Researcher: The target is an AsnC family transcriptional regulator from Actinomycetes.

Target sequence: MSRLDRTDARLLLALCDAPRATGVQLATLLGMARNTVQARMSRWEEQRVLAPVDRCVSPRDLGYPLQAFVTAVVDQHRLEDVIEHLRDIAEVVEVVGISGAADLHIGVVAVDADDLYRVAGLILAVPGIERTTVSVAMRDAIPYRTRPLLERIAEEH

Starting minibinder sequence: HRKVPVVQFYNDGKLANVFLVVDENGKRFGLIIEQDKTDVKRNDEEPFEIFMKTLKEFRELRKQ

Folding the sequences together gives this model.
Amino acid sequence: MSRLDRTDARLLLALCDAPRATGVQLATLLGMARNTVQARMSRWEEQRVLAPVDRCVSPRDLGYPLQAFVTAVVDQHRLEDVIEHLRDIAEVVEVVGISGAADLHIGVVAVDADDLYRVAGLILAVPGIERTTVSVAMRDAIPYRTRPLLERIAEEH
Amino acid sequence: HRKVPVVQFYNDGKLANVFLVVDENGKRFGLIIEQDKTDVKRNDEEPFEIFMKTLKEFRELRKQ
């Protein structure tokens, strides 16, 4: 069973608050044996528990302050080809298969309005995409996060 | 929230329908562009310019 437990959650929460903390510093902070902390961190690395750092870099700081969400209706016979074409568009930061009226949810970033329209056009031009709906993001009300789940796990007995 | 039509246009082999999303008080909450591929070749220049101005103005409000 490779699911994270209470000890993992306490360590990860400490890292959220001190991203540069060493294993030794974490052990001291949490009153844990250094070997226990090192074993947990080694397991995280082996099992790729933490996402690559690019998941943490803000598109705004990369010069892409405009964000939009695109839902696309896709010819199901071409879905895998569509996904491969979308992979080649740098401004597409995520693609998720969805159910309902549309088939794909596509996260998009852009430098400005002209750039967003250009990128939306590139997406619609992908063979197999029939129509898109572009929703321009107004504000980041709740950014992506897992801290509340970590807190829940850290409180388990 | 409800969609309020703004403009519809053909451009570069696409048909676009643009909506403002407003809350119950009419406050502007978002912008939606629905796009379809089309064989219609014309470009609706004035509606496209209105759309681009709207999108740019919407982007400026987001910076605040």

Modeller: All structures and binding effects discussed here are inferred by computation rather than observed in experiments.

Researcher: Following D36R, how does the binder compare with the starting design?

Modeller: It is predicted to bind better, and becomes the template, the best design so far, on which further mutations are made. On the binder's third strand, D36 rests against target R131 and forms a salt bridge with it. Arginine keeps the packing but gives up the bridge and puts like charges together, so these contacts do not explain the gain.

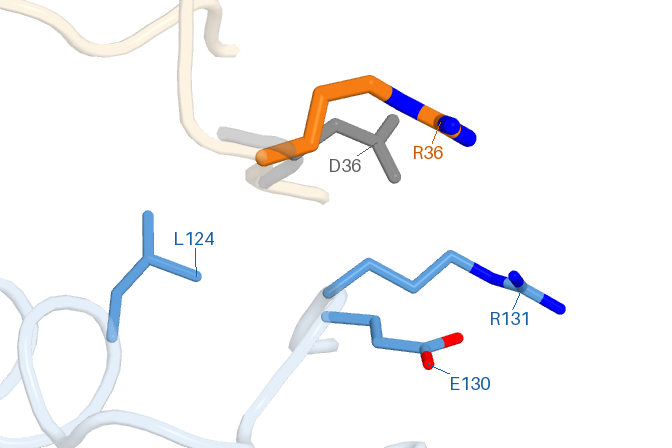
Binder D36R near target L124, E130 and R131, with the old side chain gray, the new one orange and target residues blue. In every panel, a dashed line is a polar contact in that particular model; the description keeps to bonds found in a majority of the models.

Researcher: How does R59D alter the interaction with the target?

Modeller: The predicted interaction is enhanced, and R59D is carried forward. Either side chain at this position in the binder's helix lies against target L66. Binder R62 now reaches L66 too, while binder L55 loses contact with target V136. Swapping a positive charge for a negative one may ease repulsion around binder R62, which starts out close to target R60.

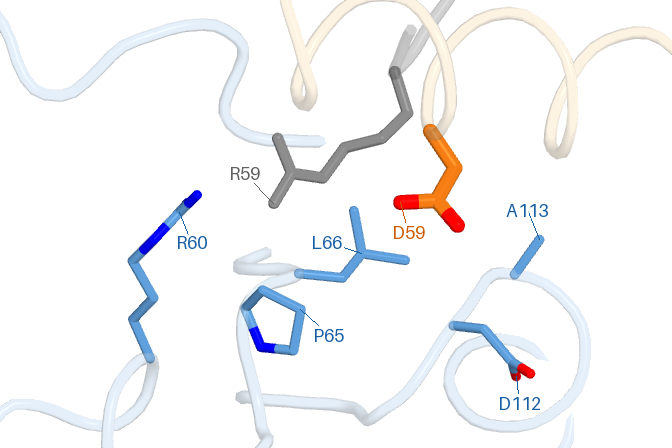
Binder R59D with target R60, P65, L66, D112 and A113.

Researcher: Is the K14V/R28V variant an upgrade or a downgrade?

Modeller: A predicted upgrade, so both mutations join the template. On the binder's second strand, V14 meets target L124 as lysine did, and a compact hydrophobic side chain plausibly suits that leucine. Binder loop position 28 goes from no lasting contact to grazing target M138. Binder F58 also gains packing with target V136 and A137, as does binder L61 with M138. Neither mutation can be credited separately.

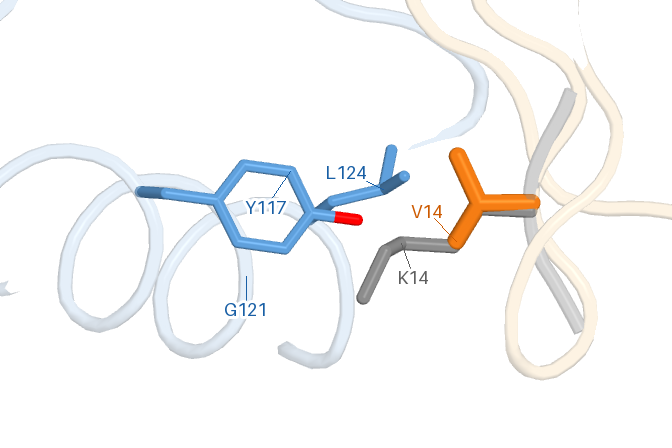
Binder K14V beside target Y117, G121 and L124.

Researcher: With F51G, how does binding compare with the template's?

Modeller: The variant is expected to bind comparably, and the template stands. F51 in the binder's helix leans on target Y117, which glycine cannot reach. Binder N11 also loses its hydrogen bond to Y117, and binder I33 its packing against target V134. However, binder F9 now settles against Y117, which may compensate for the missing ring.

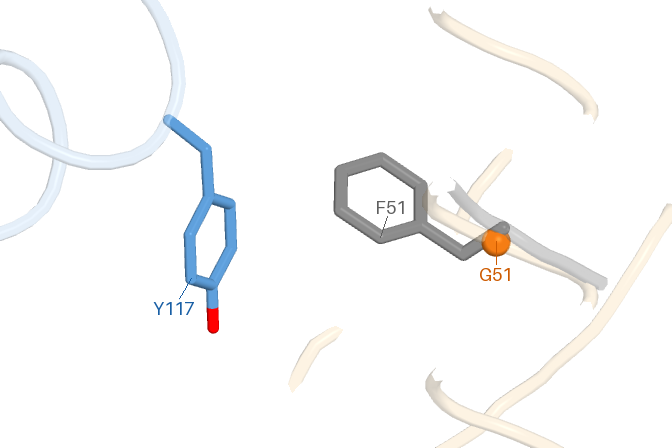
Binder F51G and target Y117.

Researcher: What does I32L do to the interaction?

Modeller: The modelled interaction is diminished, so I32 stays. This third-strand binder residue only brushes target T133, V134 and S135, whereas leucine sits more firmly against S135. That added contact does not account for the decline. One possibility is that isoleucine, which branches at its beta carbon and favors extended backbones, better supports the strand that pairs with the target.

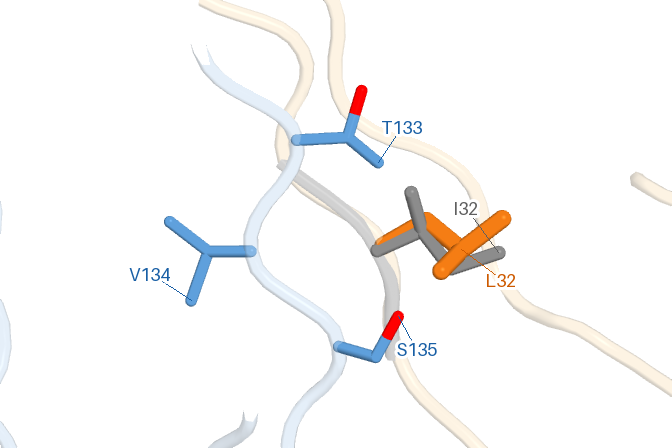
Binder I32L alongside target T133, V134 and S135.

Researcher: Is V14Y/R36E a step up or down for binding?

Modeller: A step down in the predictions, and neither mutation is kept. Binder Y14 still contacts target L124, and binder E36 still contacts target R131, though without a salt bridge. Binder Q35 gains contact with L124, but binder K37 loses its hydrogen bond to that residue's backbone and its packing against target L124 and A125. The bulky tyrosine may displace K37, although its effect cannot be separated from the charge reversal.

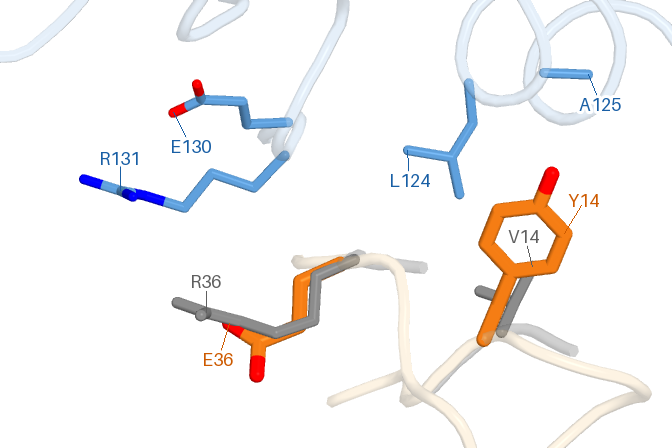
Binder V14Y/R36E with target L124, A125, E130 and R131.

Researcher: How does Q35T fare against the template?

Modeller: It is predicted to bind worse, so Q35 remains. Both residues pair the binder's third strand with target T132 through the backbone. Threonine adds another hydrogen bond to T132, while binder F58 loses contact with target A137. The new bond may not repay the cost of taking polar groups out of water, or the longer glutamine may simply fit better.

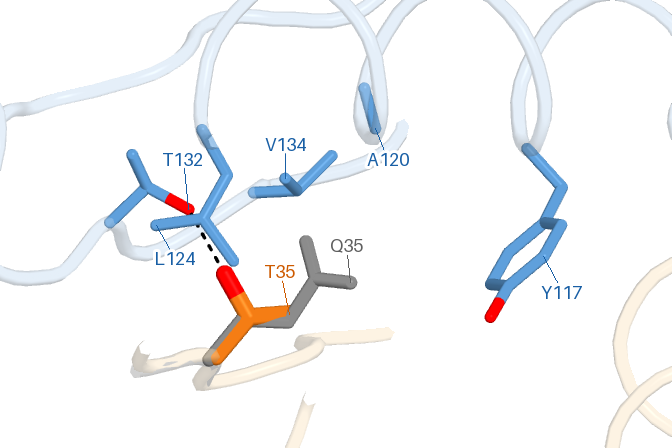
Binder Q35T among target Y117, A120, L124, T132 and V134.

Researcher: How does I33V/E34L change the interaction?

Modeller: The computed interaction is weakened, and the template is unchanged. On the binder's third strand, V33 preserves the backbone hydrogen bond with target V134 but loses the packing that isoleucine provides there. Binder L34 lies against target T133, as glutamate did. Shortening a hydrophobic side chain is a plausible cause, but no variant isolates I33V.

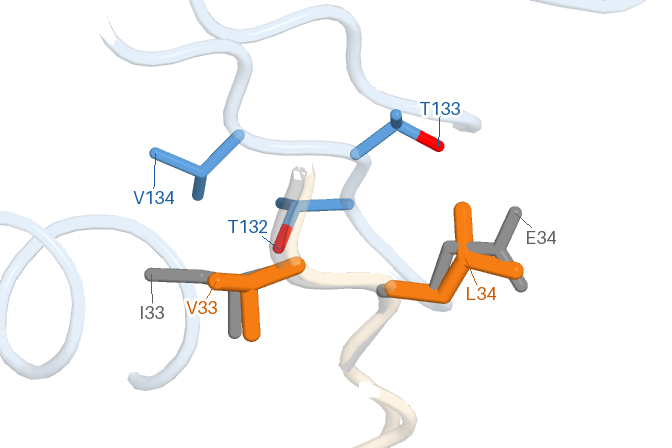
Binder I33V/E34L opposite target T132, T133 and V134.

Researcher: Does L31M count as an upgrade or a downgrade?

Modeller: Neither; it is a sideways move in predicted binding, and L31 stays. Leucine and methionine at this third-strand position both contact target V136 and form a backbone hydrogen bond with it. Binder L55 regains its own contact with V136, without evident benefit. The two similarly sized hydrophobic side chains seem to do the same job.

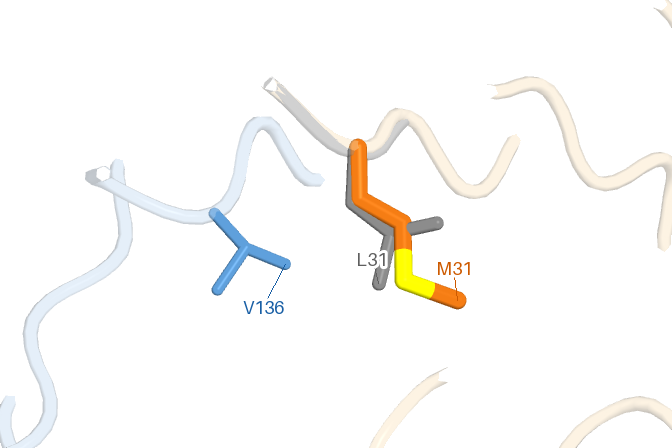
Binder L31M next to target V136.

Researcher: After F9Y, how does the binder compare with the template?

Modeller: It is expected to bind about as well, so F9 is retained. From the binder's first strand, either ring only skims target Y117. Elsewhere, binder Q35 gains contact with target L124 and a hydrogen bond to target T132, and binder R62 meets target P65. These additions apparently count for little, and the peripheral position seems to tolerate a hydroxyl.

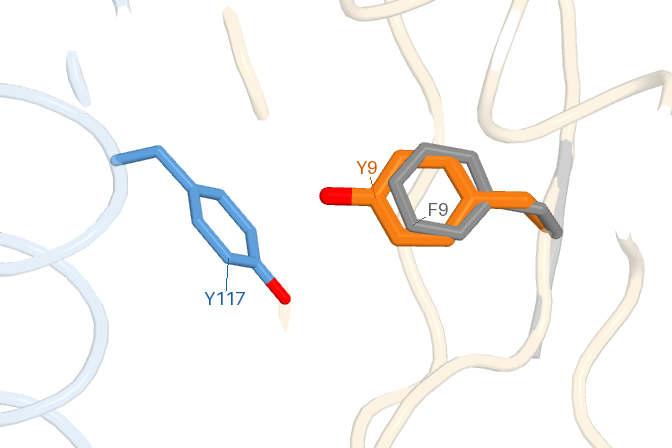
Binder F9Y near target Y117.

Researcher: What effect does E34K have on the interaction?

Modeller: It leaves the predicted interaction essentially unaltered, and E34 stays. Glutamate and lysine both rest against target T133 from the binder's third strand. Since reversing the charge matters so little, that contact probably relies on the methylene groups the two side chains share.

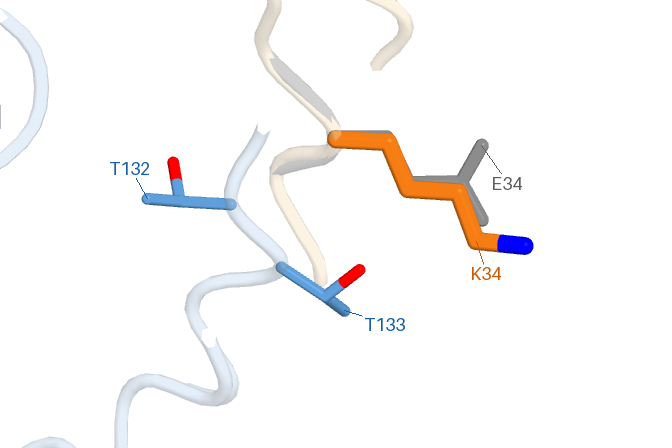
Binder E34K beside target T132 and T133.

Researcher: For binding, is Q35G/E49K an upgrade or a downgrade?

Modeller: A computed downgrade, so both are set aside. Binder G35 keeps the backbone hydrogen bond with target T132, and binder helix position 49 has no persistent target contact before or after. Binder M52 and R62 even gain contacts, with target A113 and P65 respectively. Glycine's flexibility may destabilize the pairing strand, though the charge change at 49 could also contribute.

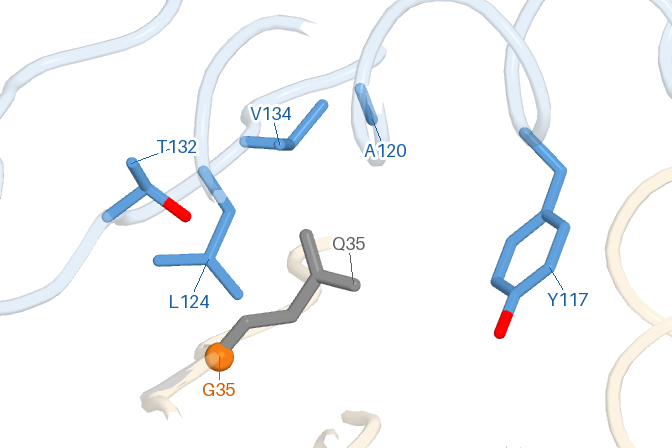
Binder Q35G with target Y117, A120, L124, T132 and V134.

Researcher: How does the F58Y variant measure up to the template?

Modeller: Its modelled binding is comparable, and F58 remains. Either ring on the binder's helix covers target V136, A137 and M138, and tyrosine adds hydrogen bonds to the backbone of V136 and M138. Those bonds may merely replace ones that the same groups would otherwise make with water.

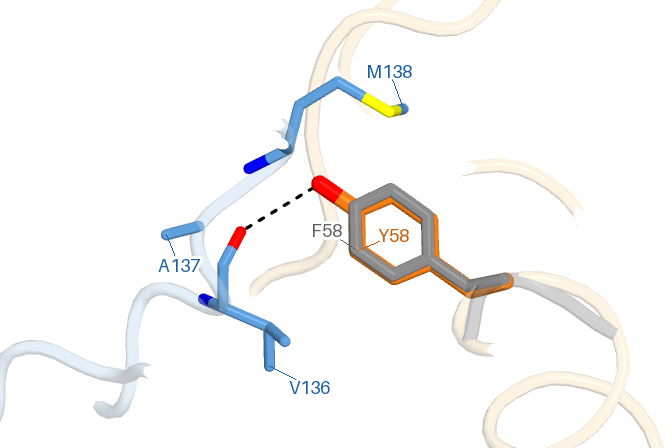
Binder F58Y against target V136, A137 and M138.

Researcher: How does F29Q/K56R alter the interaction?

Modeller: The predicted interaction is enhanced, and this variant becomes the template. Binder position 29, on the third strand, makes only glancing contact with target M138 either way. In the binder's helix, R56 retains lysine's packing against target A113 and salt bridge with target D114. What is new is a hydrogen bond from binder D59 to the backbone of A113. Arginine may seat the helix better, or glutamine may suit a lightly engaged position, but their contributions are not separated here.

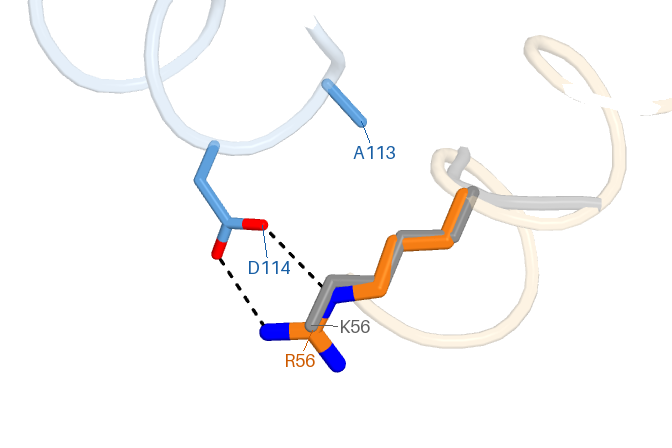
Binder K56R facing target A113 and D114.

Researcher: Is R56K/F58I a move up or down?

Modeller: A sideways move in computed binding, so the template keeps R56 and F58. In the binder's helix, K56 maintains the contact with target A113 and the bridge to target D114, while I58 holds target V136 and M138 but misses A137. Binder D59 loses its bond to A113, and binder R62 gains one to the backbone of target P65. Offsetting effects are possible, but this cautions against crediting arginine alone for the previous gain.

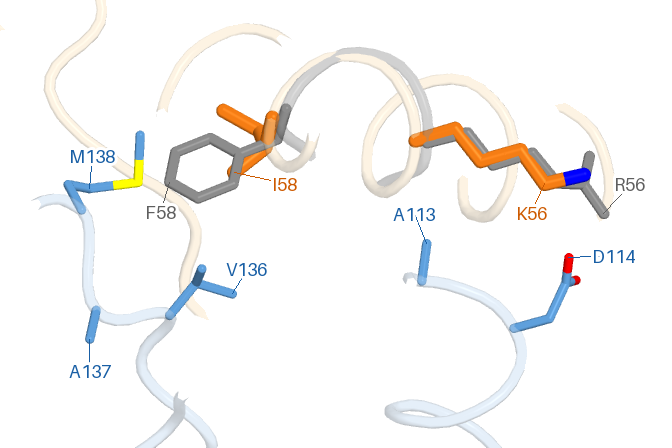
Binder R56K/F58I with target A113, D114, V136, A137 and M138.

Researcher: Following F51M, how does binding compare with the template's?

Modeller: It is predicted to be similar, and F51 stays. Methionine takes over the ring's contact with target Y117, and binder L55 gains contact with target V136. The hydrogen bonds from binder N11 to Y117 and binder D59 to target A113 disappear, as does binder I33's packing against target V134. With glycine also tolerated, this helix position seems not to need an aromatic ring.

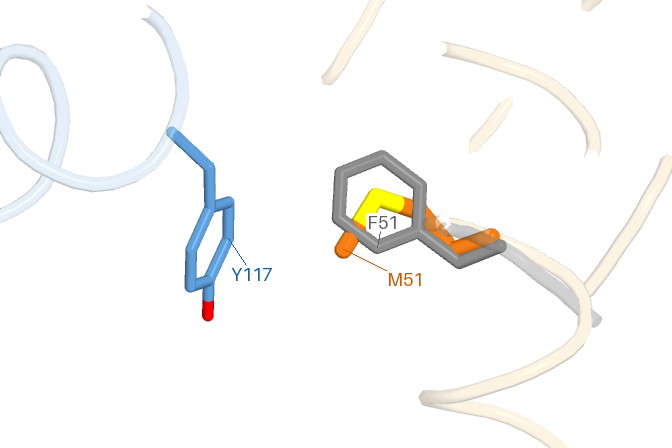
Binder F51M beside target Y117.

Researcher: Which design is best overall?

Modeller: The one carrying K14V/R28V/F29Q/D36R/K56R/R59D. It is predicted to bind far better than the starting design, and its interface is modelled with confidence.

Its sequence: HRKVPVVQFYNDGVLANVFLVVDENGKVQGLIIEQRKTDVKRNDEEPFEIFMKTLREFDELRKQ

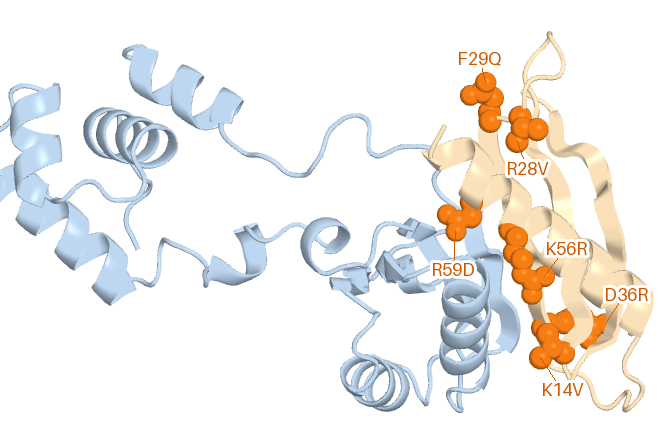
The whole final complex, with the target pale blue, the binder pale orange and side chains that differ from the start as orange spheres.

Researcher: What does this target want from a binder?

Modeller: The predictions favor a strand whose backbone pairs binder positions 31, 33 and 35 with target V136, V134 and T132. Along it they favor leucine or methionine at 31, isoleucine at 32 and perhaps 33, glutamine at 35, and arginine over aspartate at 36, while 34 accepts either charge. Binder K37 bonds to the backbone of target L124, V126 and I129, and a small hydrophobic residue at binder position 14 appears to suit L124.

On the binder's helix, the favored design sets F48, F51 and M52 against target Y117, although 51 is tolerant. It places L55 against target A113, a positive side chain at 56 by target D114, and aspartate rather than arginine at 59 by target L66. An aromatic or branched hydrophobic residue at binder position 58 covers target V136 and M138, with binder L61 and R62 also meeting M138.

The predictions argue against I32L and Q35T, and against the pairs V14Y/R36E, I33V/E34L and Q35G/E49K. Each of these alters the pairing strand, so change it with care, and do not assume that an extra hydrogen bond or salt bridge will improve predicted binding.